# Tuning an antibody against a bacterial protein-tyrosine-phosphatase

This site on a bacterial protein-tyrosine-phosphatase poses a problem of mixed chemistry. Its loops expose aromatic and aliphatic side chains among polar groups, while nearby helices carry charges of both signs. An antibody Fv must cover the greasy surfaces without stranding the polar atoms beside them.

Target sequence: MKILFVCLGNICRSPAAEGVARVVVKELAEEITFDSAGLGNWHIGKPPHKPMRQVAAEKGYPIDDLSARQVKSTDFQEFDWIVAMDSSNLEELKRLKDLYGGKAQLSMLLDPKNHGQKDVPDPYYGDMDLFYESFGLIERAVPDFLRKL

Starting Fv: VH: EVQLQESGPSLVKPSQTLSLTCSVTGDTDEEDNWSWIRKFPGNKLEYMGYINHKDKTYYHPSLKSRISITRDTSKNQYYLQLNSVTTEDTATYYCASDEFAVWGAGTTVTVSS VL: DIVLTQSPATLSVTPGDSVSLSCRASQSIIIFLHWYQQKSHESPRLLIKYASILESGIPSRFSGSGSGTDFTLSINSVETEDFGMYFCQQSYTSPFTFGGGTKLEIK

Modelled complex:
Amino acid sequence: MKILFVCLGNICRSPAAEGVARVVVKELAEEITFDSAGLGNWHIGKPPHKPMRQVAAEKGYPIDDLSARQVKSTDFQEFDWIVAMDSSNLEELKRLKDLYGGKAQLSMLLDPKNHGQKDVPDPYYGDMDLFYESFGLIERAVPDFLRKL
Amino acid sequence: EVQLQESGPSLVKPSQTLSLTCSVTGDTDEEDNWSWIRKFPGNKLEYMGYINHKDKTYYHPSLKSRISITRDTSKNQYYLQLNSVTTEDTATYYCASDEFAVWGAGTTVTVSS
Amino acid sequence: DIVLTQSPATLSVTPGDSVSLSCRASQSIIIFLHWYQQKSHESPRLLIKYASILESGIPSRFSGSGSGTDFTLSINSVETEDFGMYFCQQSYTSPFTFGGGTKLEIK
């Protein structure tokens, strides 16, 4: 089972989701591998944004080793699930899947019924409170997503 | 407050190498990318490439065979080399900070015999 | 390469007019579209990032909108210091590309 987390830039939300997933999967006794990617090209090669690295490390999900990359056509063939952080990400992923084909199933990370909202806020231009808010949603939603599989 | 200043020759002969320096002052982020952009006569802007904090470079495909971007972190300077220039390389050359948030003043280079 | 087409090429207006400048991408770039102003004898200045986010220090009469392929820069009540060139630029796919520009000039 291969799961790809996707946000806009791959420096905040999707690397956080990958970090949480790598820790949580150890409790599930399943072989699941994870990656993350961004829709844009602006940040390729950069580590996660410093505030997100700080929050992740504080909560026990270090992500300093991750490097941003862009979503590519082969991701739709190689991954079983591609998971969007927000509705805008999902809309673009649907367009790309229509273009490239592939086996990957598309999903939102959050379920409004269980998490109270459908979108993980993009904290990039926000203050530390927004980074904690976005991380908290991800920290709750990643285990829930993995248990549904 | 980041400031950028380009320096180098204003006149270069065809077939020579164009060499420019970008000097950066102010508060910088070690993980930032640093870019070169040029503006041709007639207001056409062309992205040339960038260098990242691990010295990995990304070049415009049309320039890949003749461009080099390097840096000296001890001097906070970034360098552009463009080999085998022609009159079509006549332009104003800019360096720019990450996400093109801040641009240098620009330096006009004429390629002429 | 992603082509950005700006229109009109030249826009002649009187100070106080409100204007809209168009940038169209040859394929979807989502919101990875940025706007720059360049006045005569100056370097480019970032105005709008990610289609709609106003850069710090830029007057609120500037705004951006759009997503996918169609993008708009709006100037509400043009001031005399606003005359100059306006460029859009995409960061969705390498190589990053610029539009051909729109010249905003006094009527």

All structures here are computer models, and all binding effects are predictions drawn from them, with nothing measured.

The prefixes H: and L: mark the antibody's heavy and light chains, each numbered sequentially, and unprefixed residues belong to the target. Each variant is built on and compared with the working design, the best so far.

## 1. L:p.Tyr50His

The predicted effect of L:p.Tyr50His, in CDR-L2, is neutral, so the working design stays. Tyrosine hydrogen-bonds to His43 and rests against Tyr125. Histidine keeps the Tyr125 contact and hydrogen-bonds to that residue instead, suggesting that the bond to His43 is replaceable.

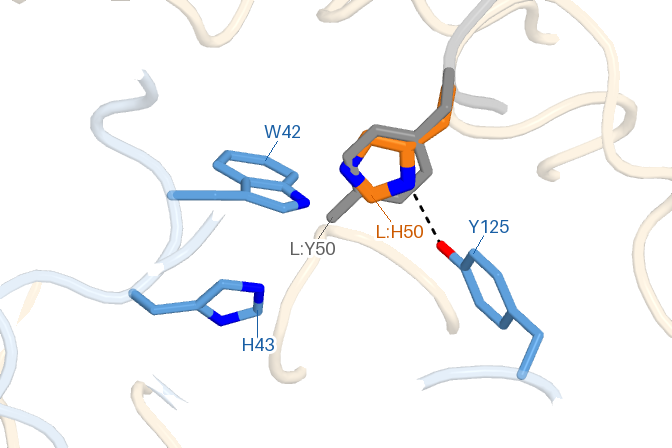
L:p.Tyr50His beside Trp42, His43 and Tyr125, with the old side chain gray, the new one orange and the target's residues blue. Here and below, any dashes link polar atoms that lie close in one sampled model; the discussion ignores those that don't recur across predictions.

## 2. H:p.Glu99Met

For H:p.Glu99Met, in CDR-H3, the predicted effect is strongly negative, and it is dropped. Glutamate lies against Trp42 and His43 and hydrogen-bonds to His43 and Tyr124. With methionine, the complex cannot be modelled reliably. Methionine has comparable reach but no carboxylate, so this position probably needs a good hydrogen-bond acceptor.

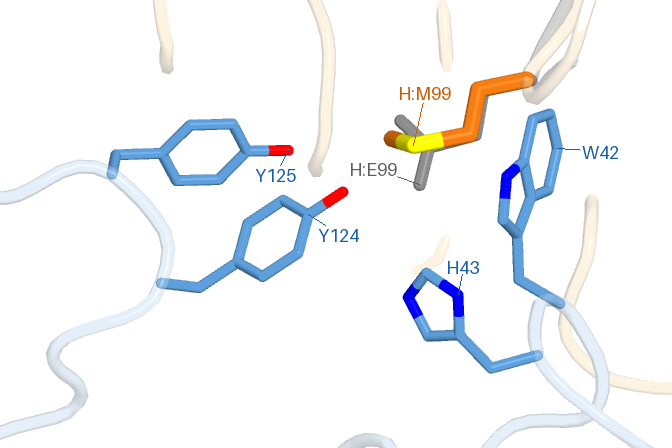
H:p.Glu99Met with Trp42, His43, Tyr124 and Tyr125.

## 3. L:p.Ser28Asp and L:p.Phe32Met

Together, the CDR-L1 mutations L:p.Ser28Asp and L:p.Phe32Met have a strongly negative predicted effect and are discarded. L:Ser28 only grazes Glu92 and Arg95, while L:Phe32 covers Leu8, Leu39 and Gly40. The variant has no dependable modelled position. Losing the flat ring may hurt, as may placing an acid near Glu92, but the pairing hides which matters.

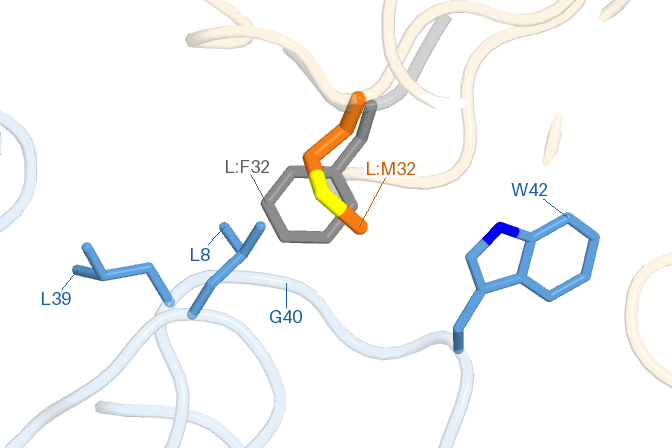
L:p.Phe32Met with Leu8, Leu39, Gly40 and Trp42.

## 4. H:p.Asp98Leu and L:p.Ile31Leu

Combining H:p.Asp98Leu in CDR-H3 with L:p.Ile31Leu in CDR-L1 gives a large negative predicted effect, and neither is kept. Originally, H:Asp98 forms a salt bridge with Lys46 and L:Ile31 touches Leu8. The new arrangement is too uncertain to read. Removing the lysine's charge partner is the more drastic chemical change, though reshaping L:Ile31 could also contribute.

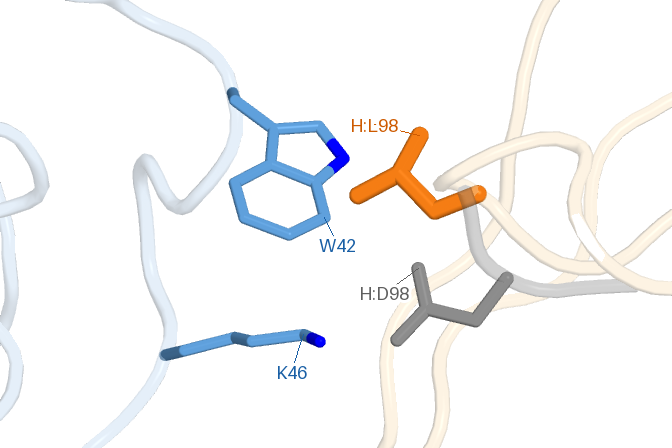
H:p.Asp98Leu with Trp42 and Lys46.

## 5. H:p.His53Tyr and L:p.Phe96Tyr

With H:p.His53Tyr in CDR-H2 and L:p.Phe96Tyr in CDR-L3, the predicted effect is positive, and both enter the working design. H:His53 merely brushes Gly45 and Pro47, whereas tyrosine settles against the proline. L:Tyr96 retains phenylalanine's packing with Asn41 and Trp42, and adds hydrogen bonding to the backbone and side chain of Asn41. Nearby, L:His34 gains contact with Trp42. Either mutation could supply the benefit, since each adds an interaction without sacrificing packing.

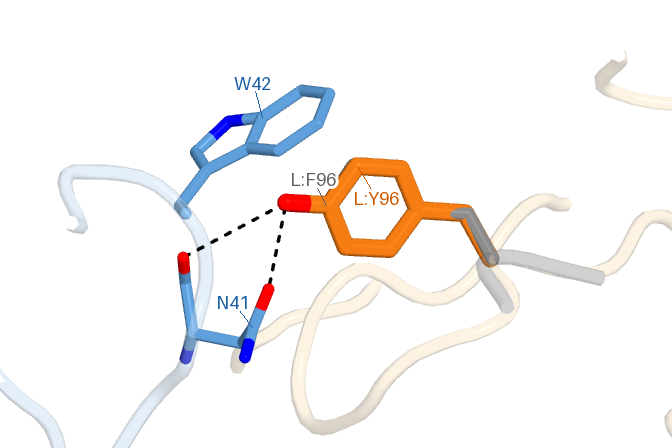
L:p.Phe96Tyr with Asn41 and Trp42.

## 6. L:p.Ser28Trp and L:p.Lys49Ile

The predicted effect is negative when L:p.Ser28Trp accompanies the framework mutation L:p.Lys49Ile, so both are set aside. Tryptophan turns serine's marginal contact into a hydrogen bond with Glu92 and packing against Arg95. However, L:Lys49 lies along Tyr125, and the shorter isoleucine scarcely reaches Tyr125 or Trp42. That loss may outweigh the new contacts, or the bulky tryptophan may carry its own cost.

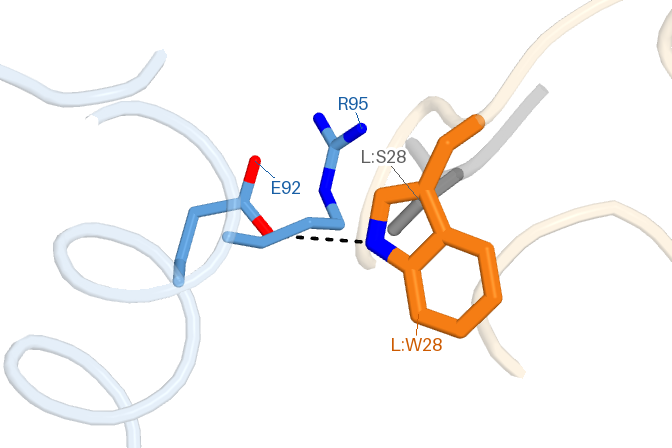
L:p.Ser28Trp with Glu92 and Arg95.

## 7. L:p.Phe32Leu and L:p.Tyr92Phe

Pairing L:p.Phe32Leu with L:p.Tyr92Phe, in CDR-L3, has a strongly negative predicted effect, and the working design stands. L:Phe32 now spans Leu8, Gly40 and Trp42, but leucine reaches only Leu8. L:Phe92 keeps the backbone bonds to Asn41 and Gln70 and the contact with Leu39, yet loses Gly40 and, lacking a hydroxyl, the hydrogen bond to Glu92. Thinner packing and the missing bond are both plausible causes.

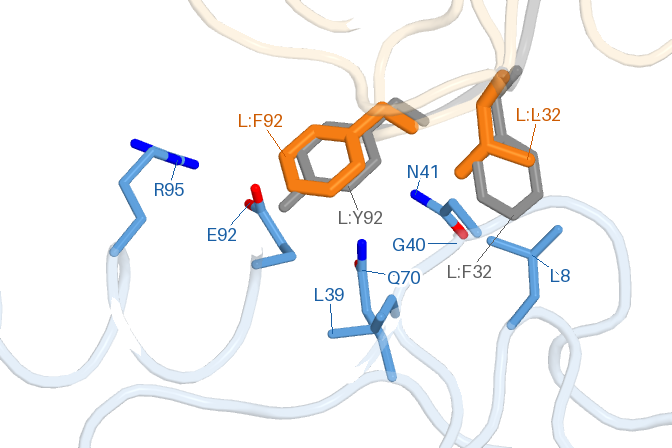
L:p.Tyr92Phe and L:p.Phe32Leu with Leu8, Leu39, Gly40, Asn41, Gln70 and Glu92.

## 8. L:p.Ile30Tyr and L:p.Phe32Ile

L:p.Ile30Tyr and L:p.Phe32Ile, both in CDR-L1, give a positive predicted effect and are carried forward. L:Tyr30 preserves isoleucine's contacts with Leu8, Leu39 and Glu92, then extends to Ser88, hydrogen-bonding to its backbone and side chain. L:Ile32 keeps only Gly40 from the phenylalanine's footprint.

Elsewhere, L:Ser28 gains a hydrogen bond to Arg95 and L:Ser91 to Trp42, while H:Phe100 leaves Trp42, L:Ile31 leaves Leu8, and L:Tyr50 releases His43. The new anchor at Ser88 may outweigh these losses, although this variant alone cannot separate the mutations.

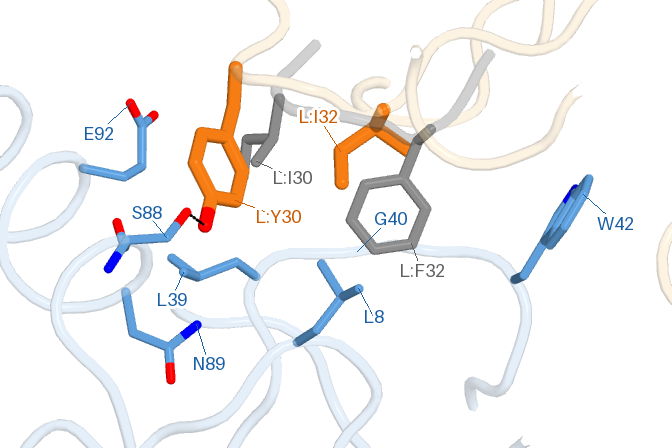
L:p.Ile30Tyr and L:p.Phe32Ile with Leu8, Leu39, Gly40, Trp42, Ser88 and Glu92.

## 9. H:p.Tyr53Arg and L:p.Tyr92Arg

A strongly negative predicted effect follows H:p.Tyr53Arg with L:p.Tyr92Arg, and both are rejected. H:Arg53 still touches Pro47. L:Arg92 keeps the backbone bond to Gln70 and converts tyrosine's hydrogen bond with Glu92 into a salt bridge, but gives up Leu39. An exposed salt bridge may not repay lost packing, and added positive charge may suit this lysine- and arginine-bearing site poorly.

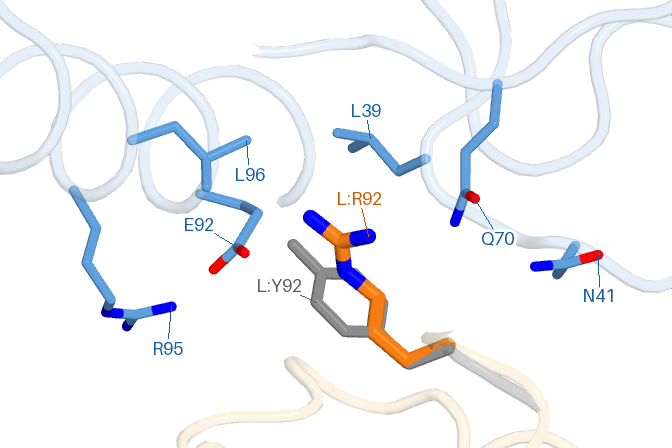
L:p.Tyr92Arg with Leu39, Gln70, Glu92 and Arg95.

## 10. L:p.Tyr30Ser and L:p.Tyr96His

For L:p.Tyr30Ser with L:p.Tyr96His, the predicted effect is strongly negative, so the tyrosines stay. L:Tyr30 links Leu8 and Leu39 to Ser88 and Glu92, while L:Tyr96 engages Asn41 and Trp42. No trustworthy complex emerges for the variant. Both replacements can form hydrogen bonds, but they are probably too short to reproduce the old ones.

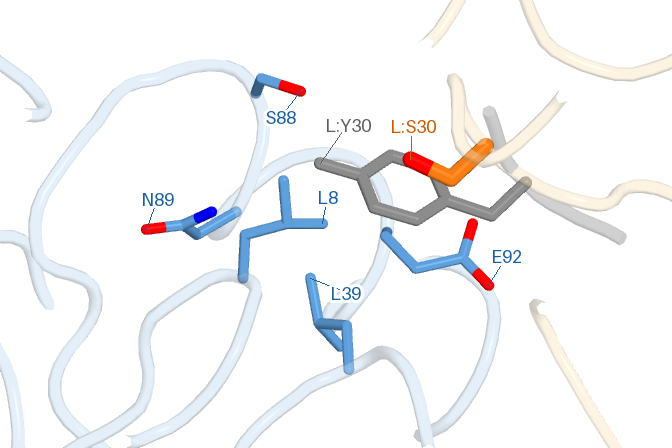
L:p.Tyr30Ser with Leu8, Leu39, Ser88 and Glu92.

## 11. L:p.Tyr50Phe

L:p.Tyr50Phe is neutral in its predicted effect and is not adopted. By now, L:Tyr50 contacts Leu8 and Trp42 without hydrogen bonding. Phenylalanine keeps those contacts and adds Tyr125, while H:Glu99 trades His43 for a bond to Tyr125. Together with variant 1, this suggests that the position accepts different rings and does not need the hydroxyl.

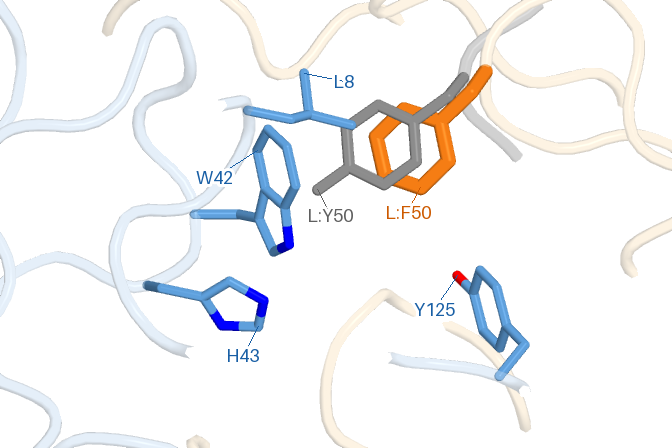
L:p.Tyr50Phe with Leu8, Trp42, His43 and Tyr125.

## 12. H:p.Asn52Asp and L:p.Tyr30Thr

Introducing H:p.Asn52Asp in CDR-H2 alongside L:p.Tyr30Thr produces a large negative predicted effect, and neither survives. H:Asn52 only skims Gly45, whereas L:Tyr30 has extensive contacts from Leu8 to Ser88. The variant's placement is unreliable. Threonine's short reach is the likelier culprit, but the new charge cannot be excluded.

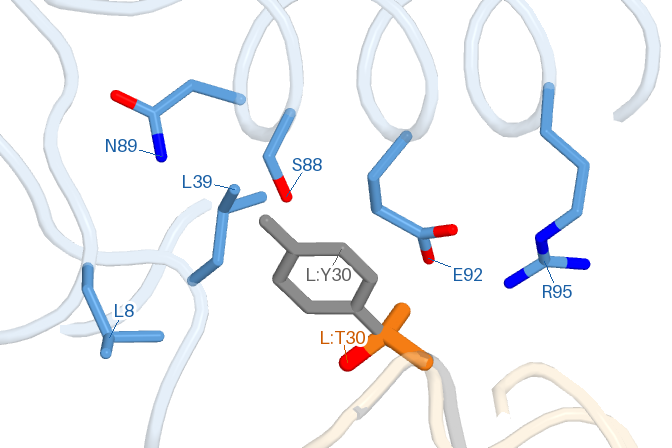
L:p.Tyr30Thr, with the variant overlaid on the earlier design's pose, near Leu8, Leu39, Ser88 and Glu92.

## 13. L:p.Tyr30Ala

On its own, L:p.Tyr30Ala has a strongly negative predicted effect and is discarded. Alanine retains only Glu92, losing Leu8, Leu39 and all interaction with Ser88. New contacts from L:Ile32 to Leu39, and from H:Phe100 and L:Gln89 to Trp42, do not compensate. This single mutation shows how much the modelled interface depends on the tyrosine side chain.

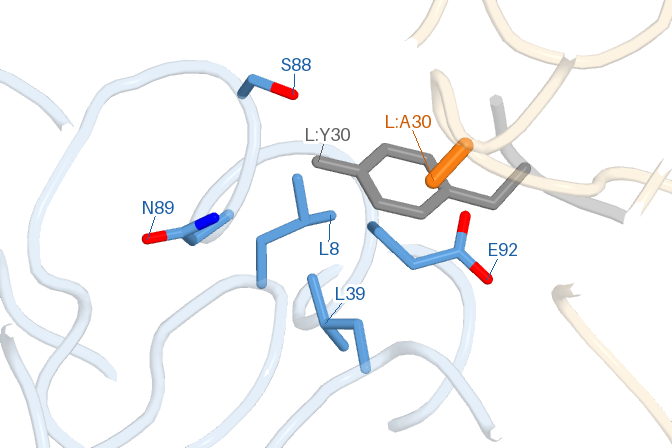
L:p.Tyr30Ala with Leu8, Leu39, Ser88 and Glu92.

## 14. L:p.Tyr92Arg and L:p.Tyr96Asn

The predicted effect of L:p.Tyr92Arg with L:p.Tyr96Asn is negative, leaving the working design unchanged. L:Arg92 again pairs with Glu92 and keeps the Gln70 bond. It replaces packing against Leu39 with a bond to that residue's backbone, but approaches the like-charged Arg95. L:Asn96 still hydrogen-bonds to Asn41, yet loses its backbone and the packing with Asn41 and Trp42. Polar contacts alone seem a poor substitute for these rings.

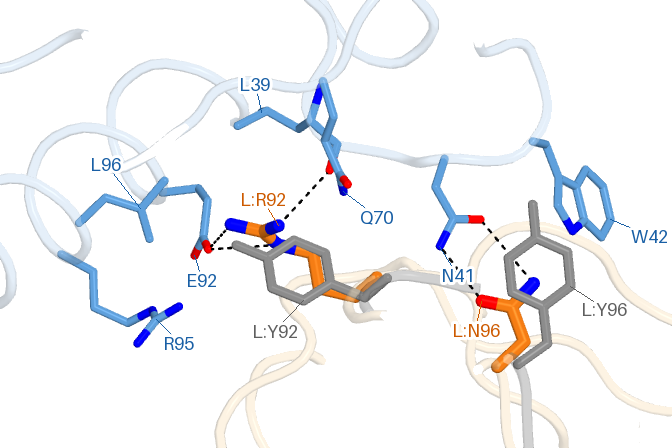
L:p.Tyr92Arg and L:p.Tyr96Asn with Leu39, Asn41, Trp42, Gln70, Glu92 and Arg95.

## 15. L:p.Ile32Phe

Reverting with L:p.Ile32Phe has a positive predicted effect, and this variant becomes the working design. Isoleucine touches only Gly40, while phenylalanine also covers Leu8 and Leu39. H:Phe100 regains Trp42, L:Ile31 regains Leu8, and L:His34 hydrogen-bonds to Trp42, though H:Glu99 loses packing with Tyr124. A broad ring apparently fits this patch better.

The result differs from variant 5 only by L:Tyr30, so that tyrosine can now be credited, and L:Ile32 appears to have been a liability carried along with it.

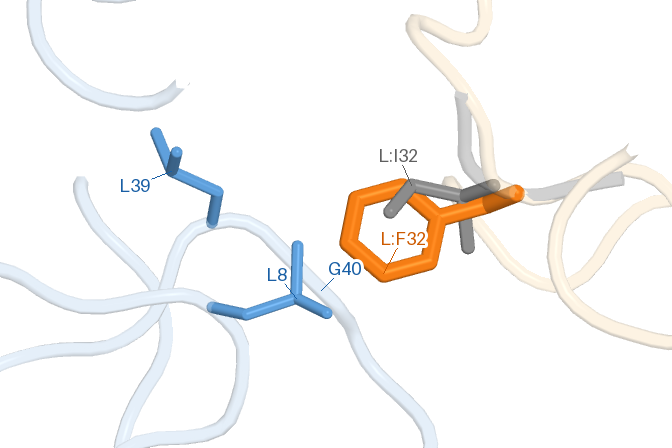
L:p.Ile32Phe with Leu8, Leu39 and Gly40.

## 16. H:p.Tyr53Phe and L:p.Tyr30Leu

With H:p.Tyr53Phe and L:p.Tyr30Leu, the predicted effect is strongly negative, and both are dropped. H:Phe53 preserves the Pro47 contact. L:Leu30 keeps Leu39 and Glu92 but loses Leu8 and the hydrogen bonding to Ser88, and H:Glu99 disengages from His43. The light-chain mutation is the likelier cause, consistent with tyrosine's advantage over isoleucine there.

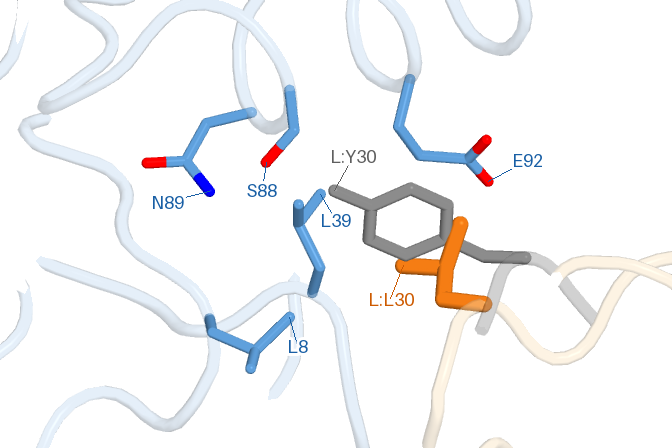
L:p.Tyr30Leu with Leu8, Leu39, Ser88 and Glu92.

## 17. H:p.Asp29Tyr and H:p.Glu31Gly

The CDR-H1 pair H:p.Asp29Tyr and H:p.Glu31Gly has a large negative predicted effect and is not kept. H:Asp29 forms a salt bridge with Lys50, and H:Glu31 pairs with Arg53 while resting against Pro47. Tyrosine finds no stable partner, and glycine hardly reaches Lys46 or Pro47. This basic patch seems to need acidic partners, although their individual contributions remain unresolved.

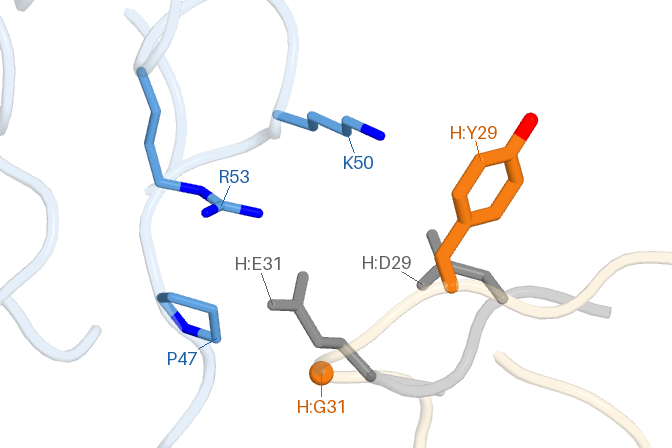
H:p.Glu31Gly and H:p.Asp29Tyr with Pro47, Lys50 and Arg53.

## The resulting design

Variant 15 is the best overall, carrying H:p.His53Tyr, L:p.Ile30Tyr and L:p.Phe96Tyr. Its interface is modelled with confidence, and its predicted binding is far better than that of the starting Fv.

Final Fv: VH: EVQLQESGPSLVKPSQTLSLTCSVTGDTDEEDNWSWIRKFPGNKLEYMGYINYKDKTYYHPSLKSRISITRDTSKNQYYLQLNSVTTEDTATYYCASDEFAVWGAGTTVTVSS VL: DIVLTQSPATLSVTPGDSVSLSCRASQSIYIFLHWYQQKSHESPRLLIKYASILESGIPSRFSGSGSGTDFTLSINSVETEDFGMYFCQQSYTSPYTFGGGTKLEIK

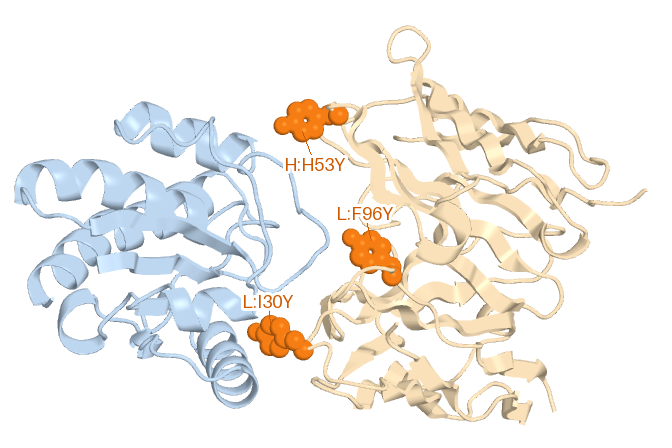
The whole final complex, with the target pale blue, the binder pale orange and side chains that differ from the start shown as orange spheres.

## What this target wants from a binder

The predictions favor aromatic coverage of the nonpolar surfaces, with hydrogen-bonding groups where those surfaces end. Single mutations give the clearest support to L:Tyr30, which crosses Leu8 and Leu39 to reach Ser88, to L:Phe32 over Leu8, Leu39 and Gly40, and to the carboxylate of H:Glu99 beside His43 and Tyr124.

Paired mutations give less direct support to L:Tyr96 at Asn41 and Trp42, L:Tyr92 at Glu92, H:Tyr53 against Pro47, and the long L:Lys49 beside Tyr125. They also favor keeping H:Asp29, H:Glu31 and H:Asp98 acidic, opposite Lys50, Arg53 and Lys46 respectively. L:Tyr50 is more forgiving, accepting histidine or phenylalanine.

The models argue against small or aliphatic replacements for L:Tyr30 and L:Phe32, against removing the heavy chain's interface acids, and against arginine in place of L:Tyr92, near Arg95. Across these variants, the favored changes add contacts while preserving the packing and charge pairing already present at the mutated position.